The target is the nickel superoxide dismutase of Colwellia.

Target sequence: MLYNIIAKLDKKLHFPVVMAHCDIPCKIYDPINAQISALTIIRMVDLLNELKAKASLTLDDQAQFIRLVNQKESHGIKVKEEIGVIWGDYIKTTQLTLYPELHTLVHNIMLASSQAKQHISRESAQTLLQQVNRFAEIFWATKQVTTFTAICPYPPAEPVIYPNLQA

Starting binder, a nanobody numbered sequentially along its chain: EVQLQESGGGLVQAGGSLRLSCAASGSSVSLNDFGWYRQAPGKQREVVAVIGAGGLIRYVDSVKGRFTISRDNAKNTVYLQMNSLKPEDTAVYYCNVNDTRYGGYEEWGKGTLVTVSS

Modelled complex:
């Protein structure tokens, strides 16, 4: 009796799945969200290292540490999700032949994202960004868009591949 | 919706030549990534040659120097010139197109049979 009431309430309290990316074939693909997420991981590492450098941590500092770790981990998941959507939905058979390194690159991004999630390591987060940047370069190449490297004009001020859309 | 029409297959003696054509039609396609793939009886489909919209070309090693892929962008047509044909080139040849301008899209042709007799 009580179990059935709880199960019924649980079903009613389930929210609809929020569609963050096109379950409906919107055909909108851009590596920028993966790049921003990798940059966010580097920024979280920098802020975590600032907290670690303090002689003692207040309760507010400890709460901030937890928030930074949670954000770092959630953005690692987001990198995997964003790369997986482009690789799985946008990239097709002939593009895989043109860029034979793509499967290995995507797999390495998944591994690097897991490392960046699990460790407070700027080196691991920068490795992830470098691989995501290479994926972005390939993506834009499939659209015949040239790219350039620039330091992003915000923290963590790291090299990012940008599309040359001005023409 | 992209549609593909392959032509140029047939029977040829070893050492001979054939030219395959793949015409793509559809309002969304003017420049695309194209490929020729082949499937021999009882075997998996394998790549033969591909040409990217930006001009990058790749061949499988077994056809290098014998086959040439080319493209006429105005016609959305891709050609495969096959020279010095060997019995092991016998297969159904398929054209593939990837439309990457607005969203990843893939179509396959129905195939054209190439038979190379010894």
């Amino acid at each position: 009796m009580l179990y059935n009431i709880i199960a019924k309430l649980d079903k009613k309290l389930h929210f609809p799945v929020v569609m963050a990316h096109c379950d409906i074939p919107c055909k909108i693909y851009d590596p920028i969200n993966a790049q921003i997420s990798a940059l966010t991981i580097i920024r979280m590492v920098d802020l975590l290292n600032e907290l670690k450098a303090k002689a003692s941590l207040t309760l507010d500092d400890q709460a901030q540490f937890i928030r930074l770790v949670n954000q770092k981990e959630s953005h690692g998941i987001k990198v995997k999700e964003e790369i997986g959507v482009i690789w799985g939905d946008y990239i097709k058979t002939t593009q895989l032949t043109l860029y034979p390194e793509l499967h290995t690159l995507v797999h390495n991004i998944m591994l690097a994202s897991s490392q960046a999630k699990q460790h407070i390591s700027r080196e691991s987060a920068q490795t992830l960004l470098q691989q995501v940047n290479r994926f972005a370069e390939i993506f834009w190449a499939t659209k015949q868009v040239t790219t350039f490297t620039a330091i992003c004009p915000y923290p963590p001020a790291e090299p990012v591949i940008y599309p040359n859309l001005q023409a | 919706e992209v549609q593909l029409q392959e032509s140029g297959g047939g029977l040829v003696q070893a050492g001979g030549s054939l030219r395959l054509s793949c015409a793509a039609s559809g309002s969304s396609v003017s420049l695309n990534d194209f490929g020729w793939y082949r499937q021999a009886p009882g075997k998996q489909r394998e790549v033969v040659a591909v040409i990217g919209a930006g001009g990058l070309i790749r061949y499988v090693d077994s056809v290098k120097g014998r086959f040439t892929i080319s493209r006429d962008n105005a016609k959305n047509t891709v050609y495969l010139q096959m020279n010095s044909l060997k019995p092991e080139d016998t297969a159904v040849y398929y054209c593939n197109v990837n439309d990457t301008r607005y969203g990843g899209y893939e179509e396959w042709g129905k195939g054209t049979l190439v038979t190379v007799s010894s």

All structures here are generated by a model, and all binding effects are predicted from them, not measured.

Step 1. Basically, Val50Ala pushes predicted binding upward. In CDR2, valine rests against the target's Thr94, Thr97 and Leu98, while alanine gives up Thr94 and keeps the others. The binder's Thr100 also comes to lie against target Thr142. The smaller side chain may let the surfaces settle together. The mutation is kept.

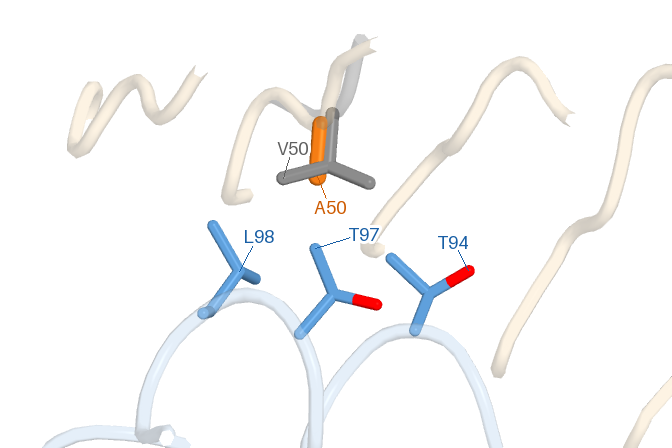
Val50Ala beside target Thr94, Thr97 and Leu98, with the old side chain gray, the new one orange and target residues blue. Only one of the repeated predictions is pictured each time, with dashes for its possible hydrogen bonds; the text goes by what most predictions agree on, which may be fewer bonds.

Step 2. Checked Ala53Asn/Asn98Glu in silico; looks like a major downgrade, with no reliable complex. Ala53 in CDR2 had touched target Gln144, and Asn98 in CDR3 had hydrogen-bonded to the target backbone at Thr94 and Gln95. Glutamate cannot donate such bonds, a possible cause, though the mutations are not tested separately.

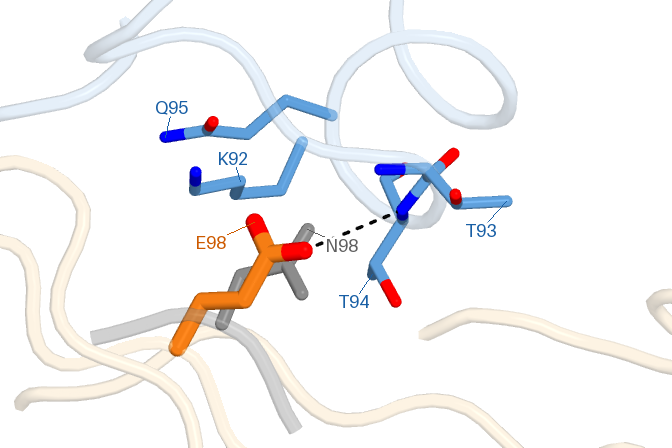
Asn98Glu near target Lys92, Thr93, Thr94 and Gln95.

Step 3. The Arg58Phe/Thr100Val/Gly104Asn/Glu106Asp change badly hurts predicted binding and leaves the binder's placement uncertain. In the running best, Arg58 hydrogen-bonds to the backbone of target Leu98, Thr100 to that of Thr142, and Glu106 to Thr93. Phenylalanine and valine lack polar groups and aspartate has less reach, so several anchors are at risk together.

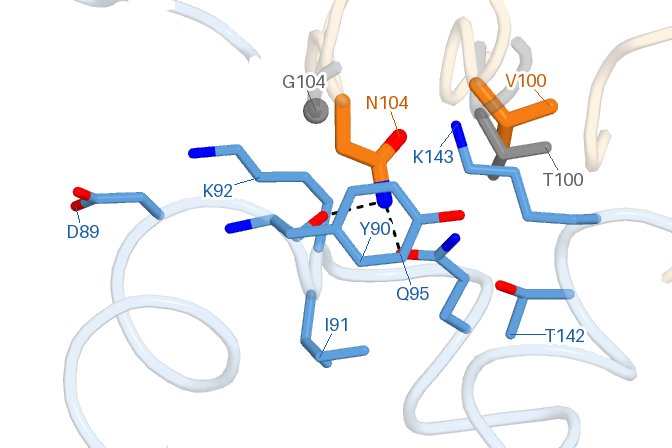
Thr100Val and Gly104Asn near target Tyr90, Lys92, Thr142 and Lys143.

Step 4. Predicted binding verdict, Leu31Gln/Gly54Asn in the binder: improved. Position 31 in CDR1 only brushes target Gln144, before and after. In CDR2, Asn54 supplies an amide that glycine lacked, hydrogen-bonding to target Tyr99 and the backbone of Ala141, which is the likelier source of the gain. The backbone of binder Gly103 also bonds to target Lys27, while Thr100 loses some contacts. Both mutations carry forward.

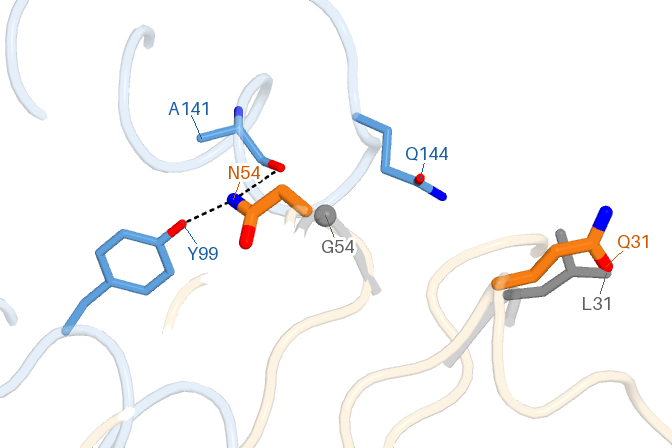
Gly54Asn and Leu31Gln with target Tyr99, Ala141 and Gln144.

Step 5. Introduced into the running best, Ala50Val produces a predicted loss in binding. Valine regains its contact with target Thr94, yet the design suffers and alanine stays. As in step 1, extra contact here seems to mean crowding.

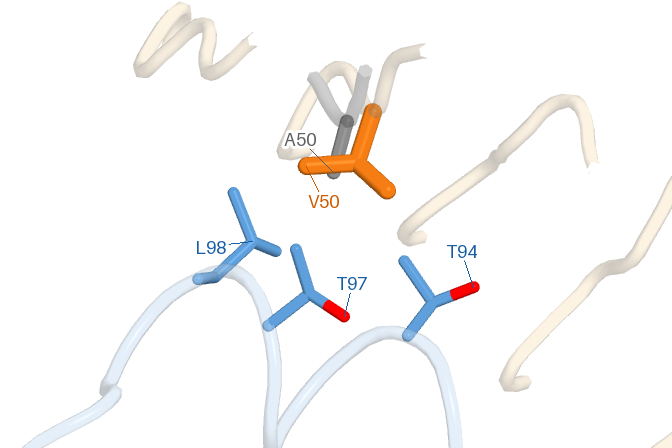
Ala50Val beside target Thr94, Thr97 and Leu98.

Step 6. If the binder is given Gln31Leu/Asp33Asn/Gly52Met/Gly104Ile, it is expected to bind far worse. No dependable arrangement emerges. Asp33 in CDR1 had hydrogen-bonded to target Gln95, Gly52 had grazed Leu98, and Gly104 in CDR3 had paired backbone to backbone with Tyr90. Large side chains in place of glycines could obstruct that approach or distort the loops.

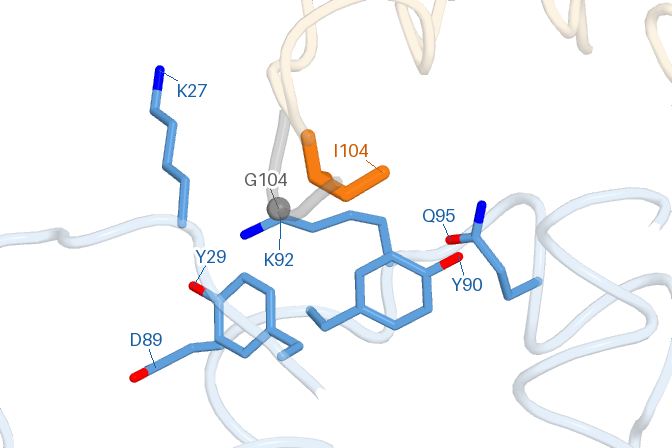
Gly104Ile near target Lys27, Tyr29, Tyr90 and Lys92.

Step 7. Basically, Gly35Tyr/Ile51His/Leu56Phe/Tyr105Gln pushes predicted binding sharply downward, and the model cannot place the binder with confidence. Of the replaced residues, only Leu56 had substantial contact, with target Leu98 and Tyr99. Gly35 had lain just off target Thr94, where a tyrosine ring may not fit, but no single culprit is established.

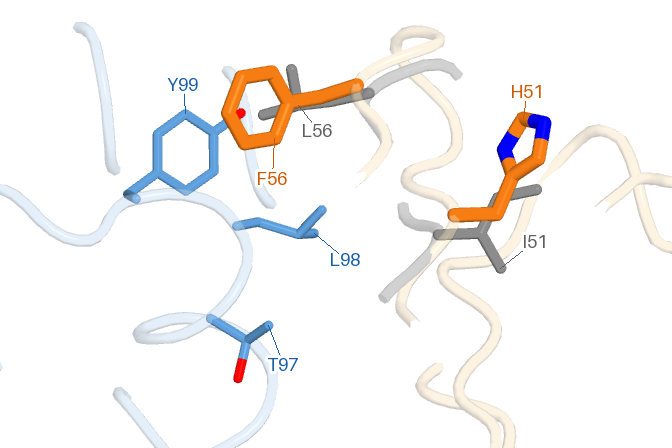
Leu56Phe and Ile51His near target Thr97, Leu98 and Tyr99.

Step 8. Checked Leu56Tyr/Gly103Ser in silico; looks like a severe downgrade. Tyr56 in CDR2 keeps target Leu98 but loses Tyr99, and Ser103 in CDR3 loses the backbone hydrogen bond to target Lys27. The ring may sit poorly, or the loop may need glycine's flexibility.

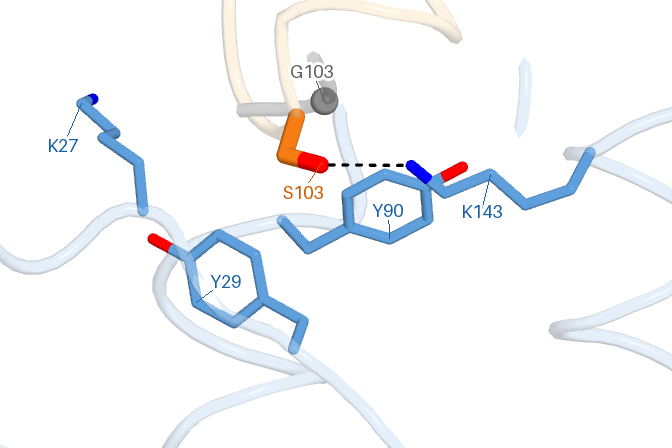
Gly103Ser near target Lys27, Tyr29, Tyr90 and Lys143.

Step 9. The Phe34Leu/Ala50Gly/Arg58Phe/Thr100Val change greatly hurts predicted binding, yielding no trustworthy complex. Glycine removes the methyl group that met target Thr97 and Leu98, and phenylalanine again removes Arg58's means of bonding to the target backbone. Either could matter, as could the other two mutations.

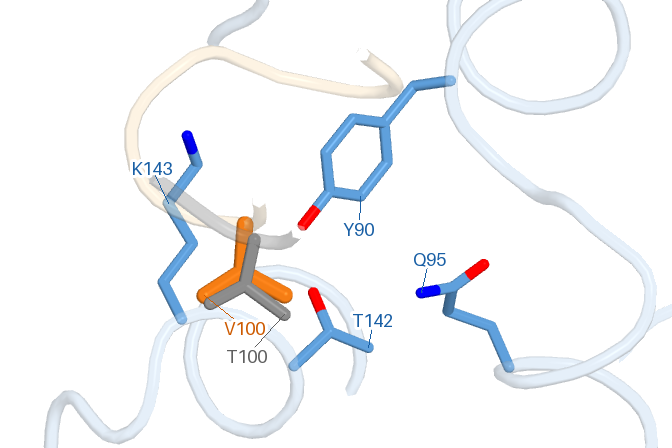
Thr100Val near target Tyr90, Gln95, Thr142 and Lys143.

Step 10. Predicted binding verdict, Asn32Ser/Phe34Val/Leu56Lys/Tyr105Glu in the binder: improved. In CDR3, Tyr105 had only skimmed target Lys27, whereas Glu105 forms a salt bridge with it, a plausible source of the gain. Lys56 lies against target Leu98 and Tyr99 as leucine did, presumably using its hydrocarbon stem. Positions 32 and 34 in CDR1 make little or no contact.

Elsewhere, binder Gln31 now hydrogen-bonds to target Gln144, Asp33 meets Thr94, and Asn98 trades its Thr94 contacts for a bond to the Gln95 side chain. All four mutations join the running best.

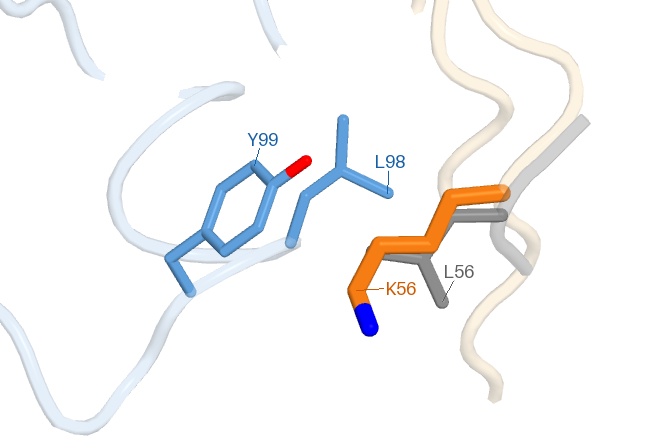
Leu56Lys beside target Leu98 and Tyr99.

Step 11. Introduced into the running best, Asp33Tyr/Glu105Asn produces a large predicted loss in binding. Tyr33 touches more of the target, reaching Ala141 and Thr142, but drops aspartate's hydrogen bond to Gln95. Asn105 reduces the salt bridge with target Lys27 to a hydrogen bond. Broader contact apparently does not make up for these charged side chains.

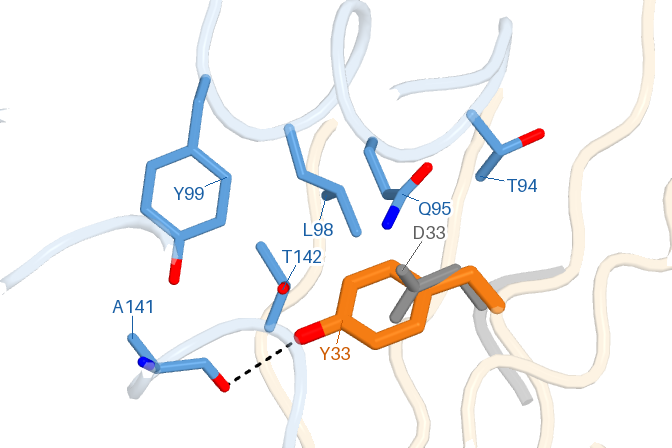
Asp33Tyr among target Thr94, Gln95, Leu98, Ala141 and Thr142.

Step 12. If the binder is given Thr100Val, it is predicted to bind about the same. Valine swaps the hydrogen bond to the backbone of target Thr142 for nonpolar contact, and its own backbone still bonds to Lys143. The hydroxyl seems dispensable, which suggests that other mutations drove the losses in steps 3 and 9. Threonine stays.

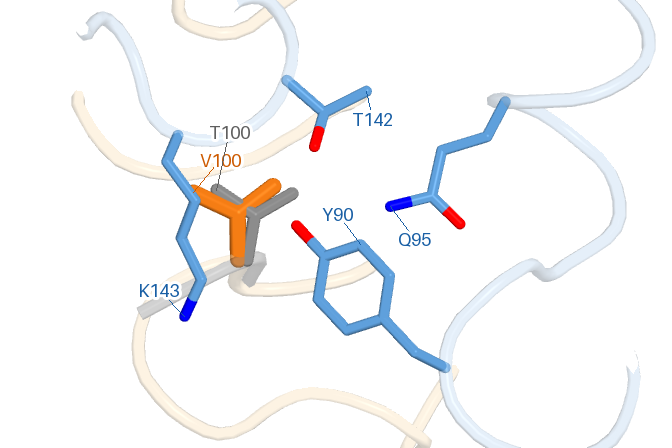
Thr100Val beside target Tyr90, Thr142 and Lys143.

Step 13. Basically, Ser30Asp/Ala50Ile/Arg58Gly/Glu106Gly pushes predicted binding downward. Gly58 forfeits arginine's contact with target Pro100 and its backbone hydrogen bond, by now made to Thr97. Gly106 abandons target Lys92 and Thr93. Ile50 adds bulk without new partners, and Asp30 remains peripheral. Binder Gln31 and Asp33 also lose their hydrogen bonds, so the damage appears widely spread.

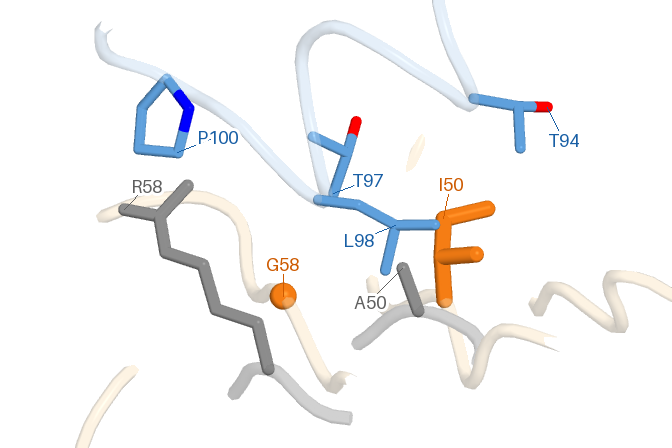
Ala50Ile and Arg58Gly near target Thr94, Thr97, Leu98 and Pro100.

Step 14. Checked Gly35Arg in silico; looks like a drastic downgrade, with no credible binding geometry. Gly35, at the end of CDR1, hardly contacts target Thr94, yet this mutation alone is enough. The position probably has no room for a large side chain, consistent with Gly35Tyr in step 7.

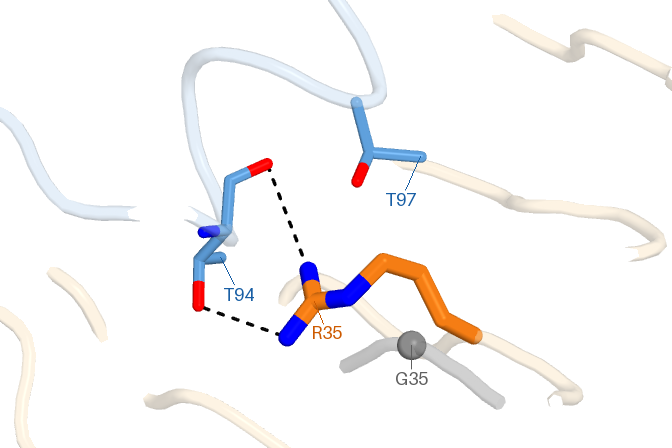
Gly35Arg near target Thr94 and Thr97.

Step 15. The Ala50Val/Glu105Tyr change hurts predicted binding heavily. Valine again reaches target Thr94, while the binder's Tyr37 and Asn96 lose their hydrogen bonds to it, as though the helix were nudged aside. Tyr105 gives up the salt bridge to target Lys27, probably compounding the cost of valine.

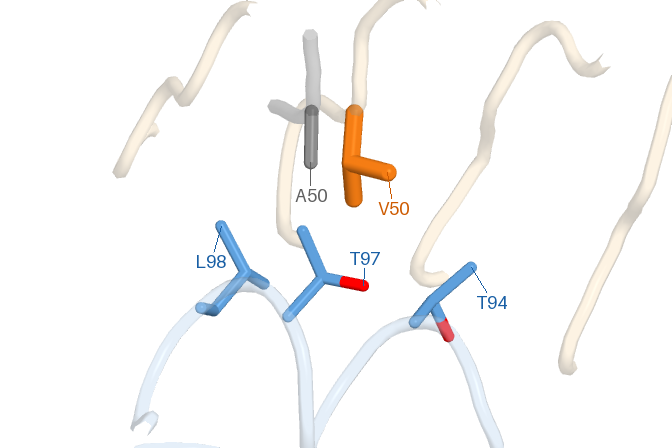
Ala50Val against target Thr94, Thr97 and Leu98.

Step 16. Predicted binding verdict, Gln31Asp/Thr100Ser in the binder: steady. Asp31 loses the hydrogen bond to target Gln144, and Ser100 keeps only glancing contact around Thr142 and Lys143. The contacts do not explain the tolerance, though these bonds may simply contribute little. Neither mutation is kept.

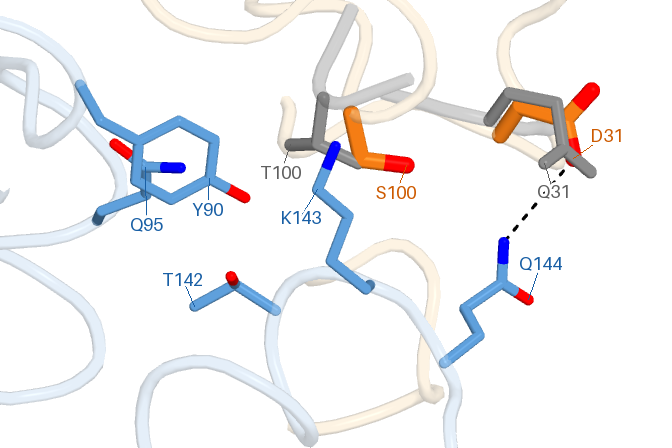
Thr100Ser and Gln31Asp near target Thr142, Lys143 and Gln144.

Step 17. Introduced into the running best, Val34Leu/Ala50Tyr/Arg58His/Thr100His produces a steep predicted loss in binding, and the complex becomes uncertain. Tyrosine is far larger than the alanine facing target Thr97 and Leu98, and histidine lacks Arg58's reach toward the target backbone. Crowding at position 50 would fit earlier steps, but it is not isolated here.

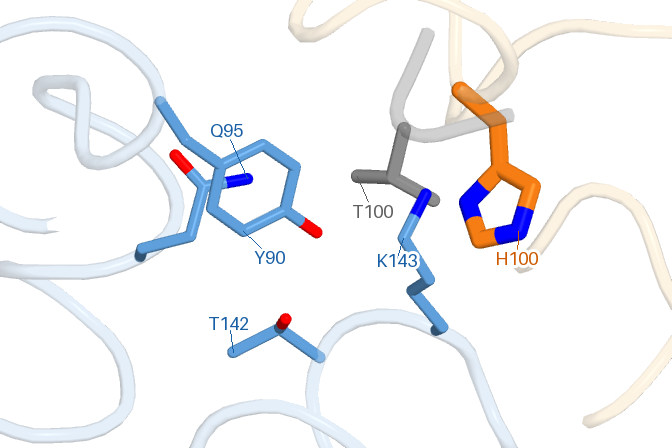
Thr100His near target Tyr90, Gln95, Thr142 and Lys143.

Step 18. If the binder is given Asn54Tyr/Gly103Leu, it is expected to bind much worse. Tyr54 lies against target Gln144 and Thr146, giving up the hydrogen bonds to Tyr99 and Ala141. Leu103 adds contact with target Tyr90 and Lys143 but may constrain CDR3, and binder Gln31 loses its bond to Gln144. The added nonpolar surface does not appear to compensate.

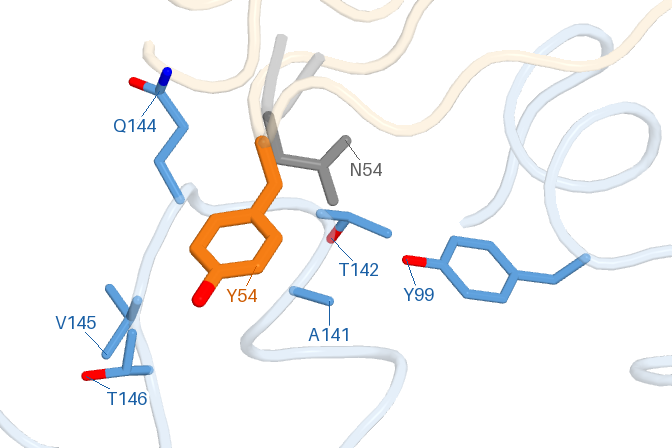
Asn54Tyr near target Tyr99, Ala141, Gln144 and Thr146.

The best design overall comes from step 10 and carries Leu31Gln/Asn32Ser/Phe34Val/Val50Ala/Gly54Asn/Leu56Lys/Tyr105Glu. Its interface is confidently modelled, and its predicted binding is far better than that of the start.

Final sequence: EVQLQESGGGLVQAGGSLRLSCAASGSSVSQSDVGWYRQAPGKQREVVAAIGANGKIRYVDSVKGRFTISRDNAKNTVYLQMNSLKPEDTAVYYCNVNDTRYGGEEEWGKGTLVTVSS

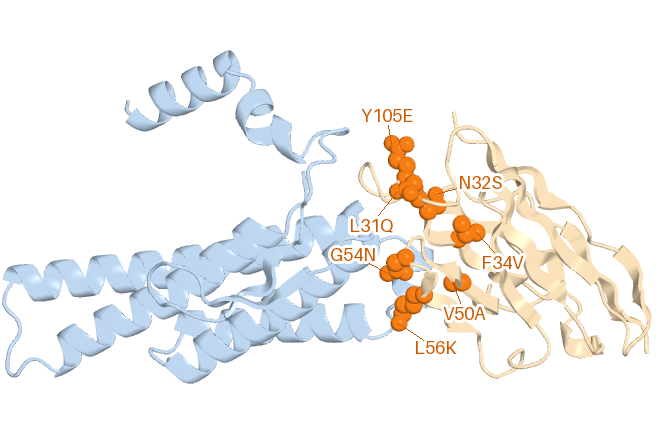
The final complex, target pale blue and binder pale orange, with side chains that differ from the start as orange spheres.

The predictions favor a binder that fits closely against the target's helical stretch from Thr93 to Leu98. The binder's Tyr37, Asn96 and Glu106 hydrogen-bond to its threonines, Asp33 and Asn98 bond to its Gln95, and framework Val47 and Trp108 supply packing. The clearest preferences concern size: alanine over valine at binder position 50, and glycine over arginine at 35.

Around that core, the favored designs offer well-matched polar groups, although the evidence comes from combined mutations. Asn54 bonds to target Tyr99 and Ala141, Arg58 reaches the helix backbone, and Glu105 pairs with target Lys27. Leucine or lysine at binder position 56 covers target Leu98 and Tyr99, while positions 31 and 100 tolerate modest substitutions.

The predictions argue against bulk at binder positions 35 and 50 and, less directly, against replacing the glycines at 52, 103 and 104 or trading the polar anchors at 33, 54, 58 and 105 for aromatic rings. A side chain that touches more of this target often belongs to a design with weaker predicted binding.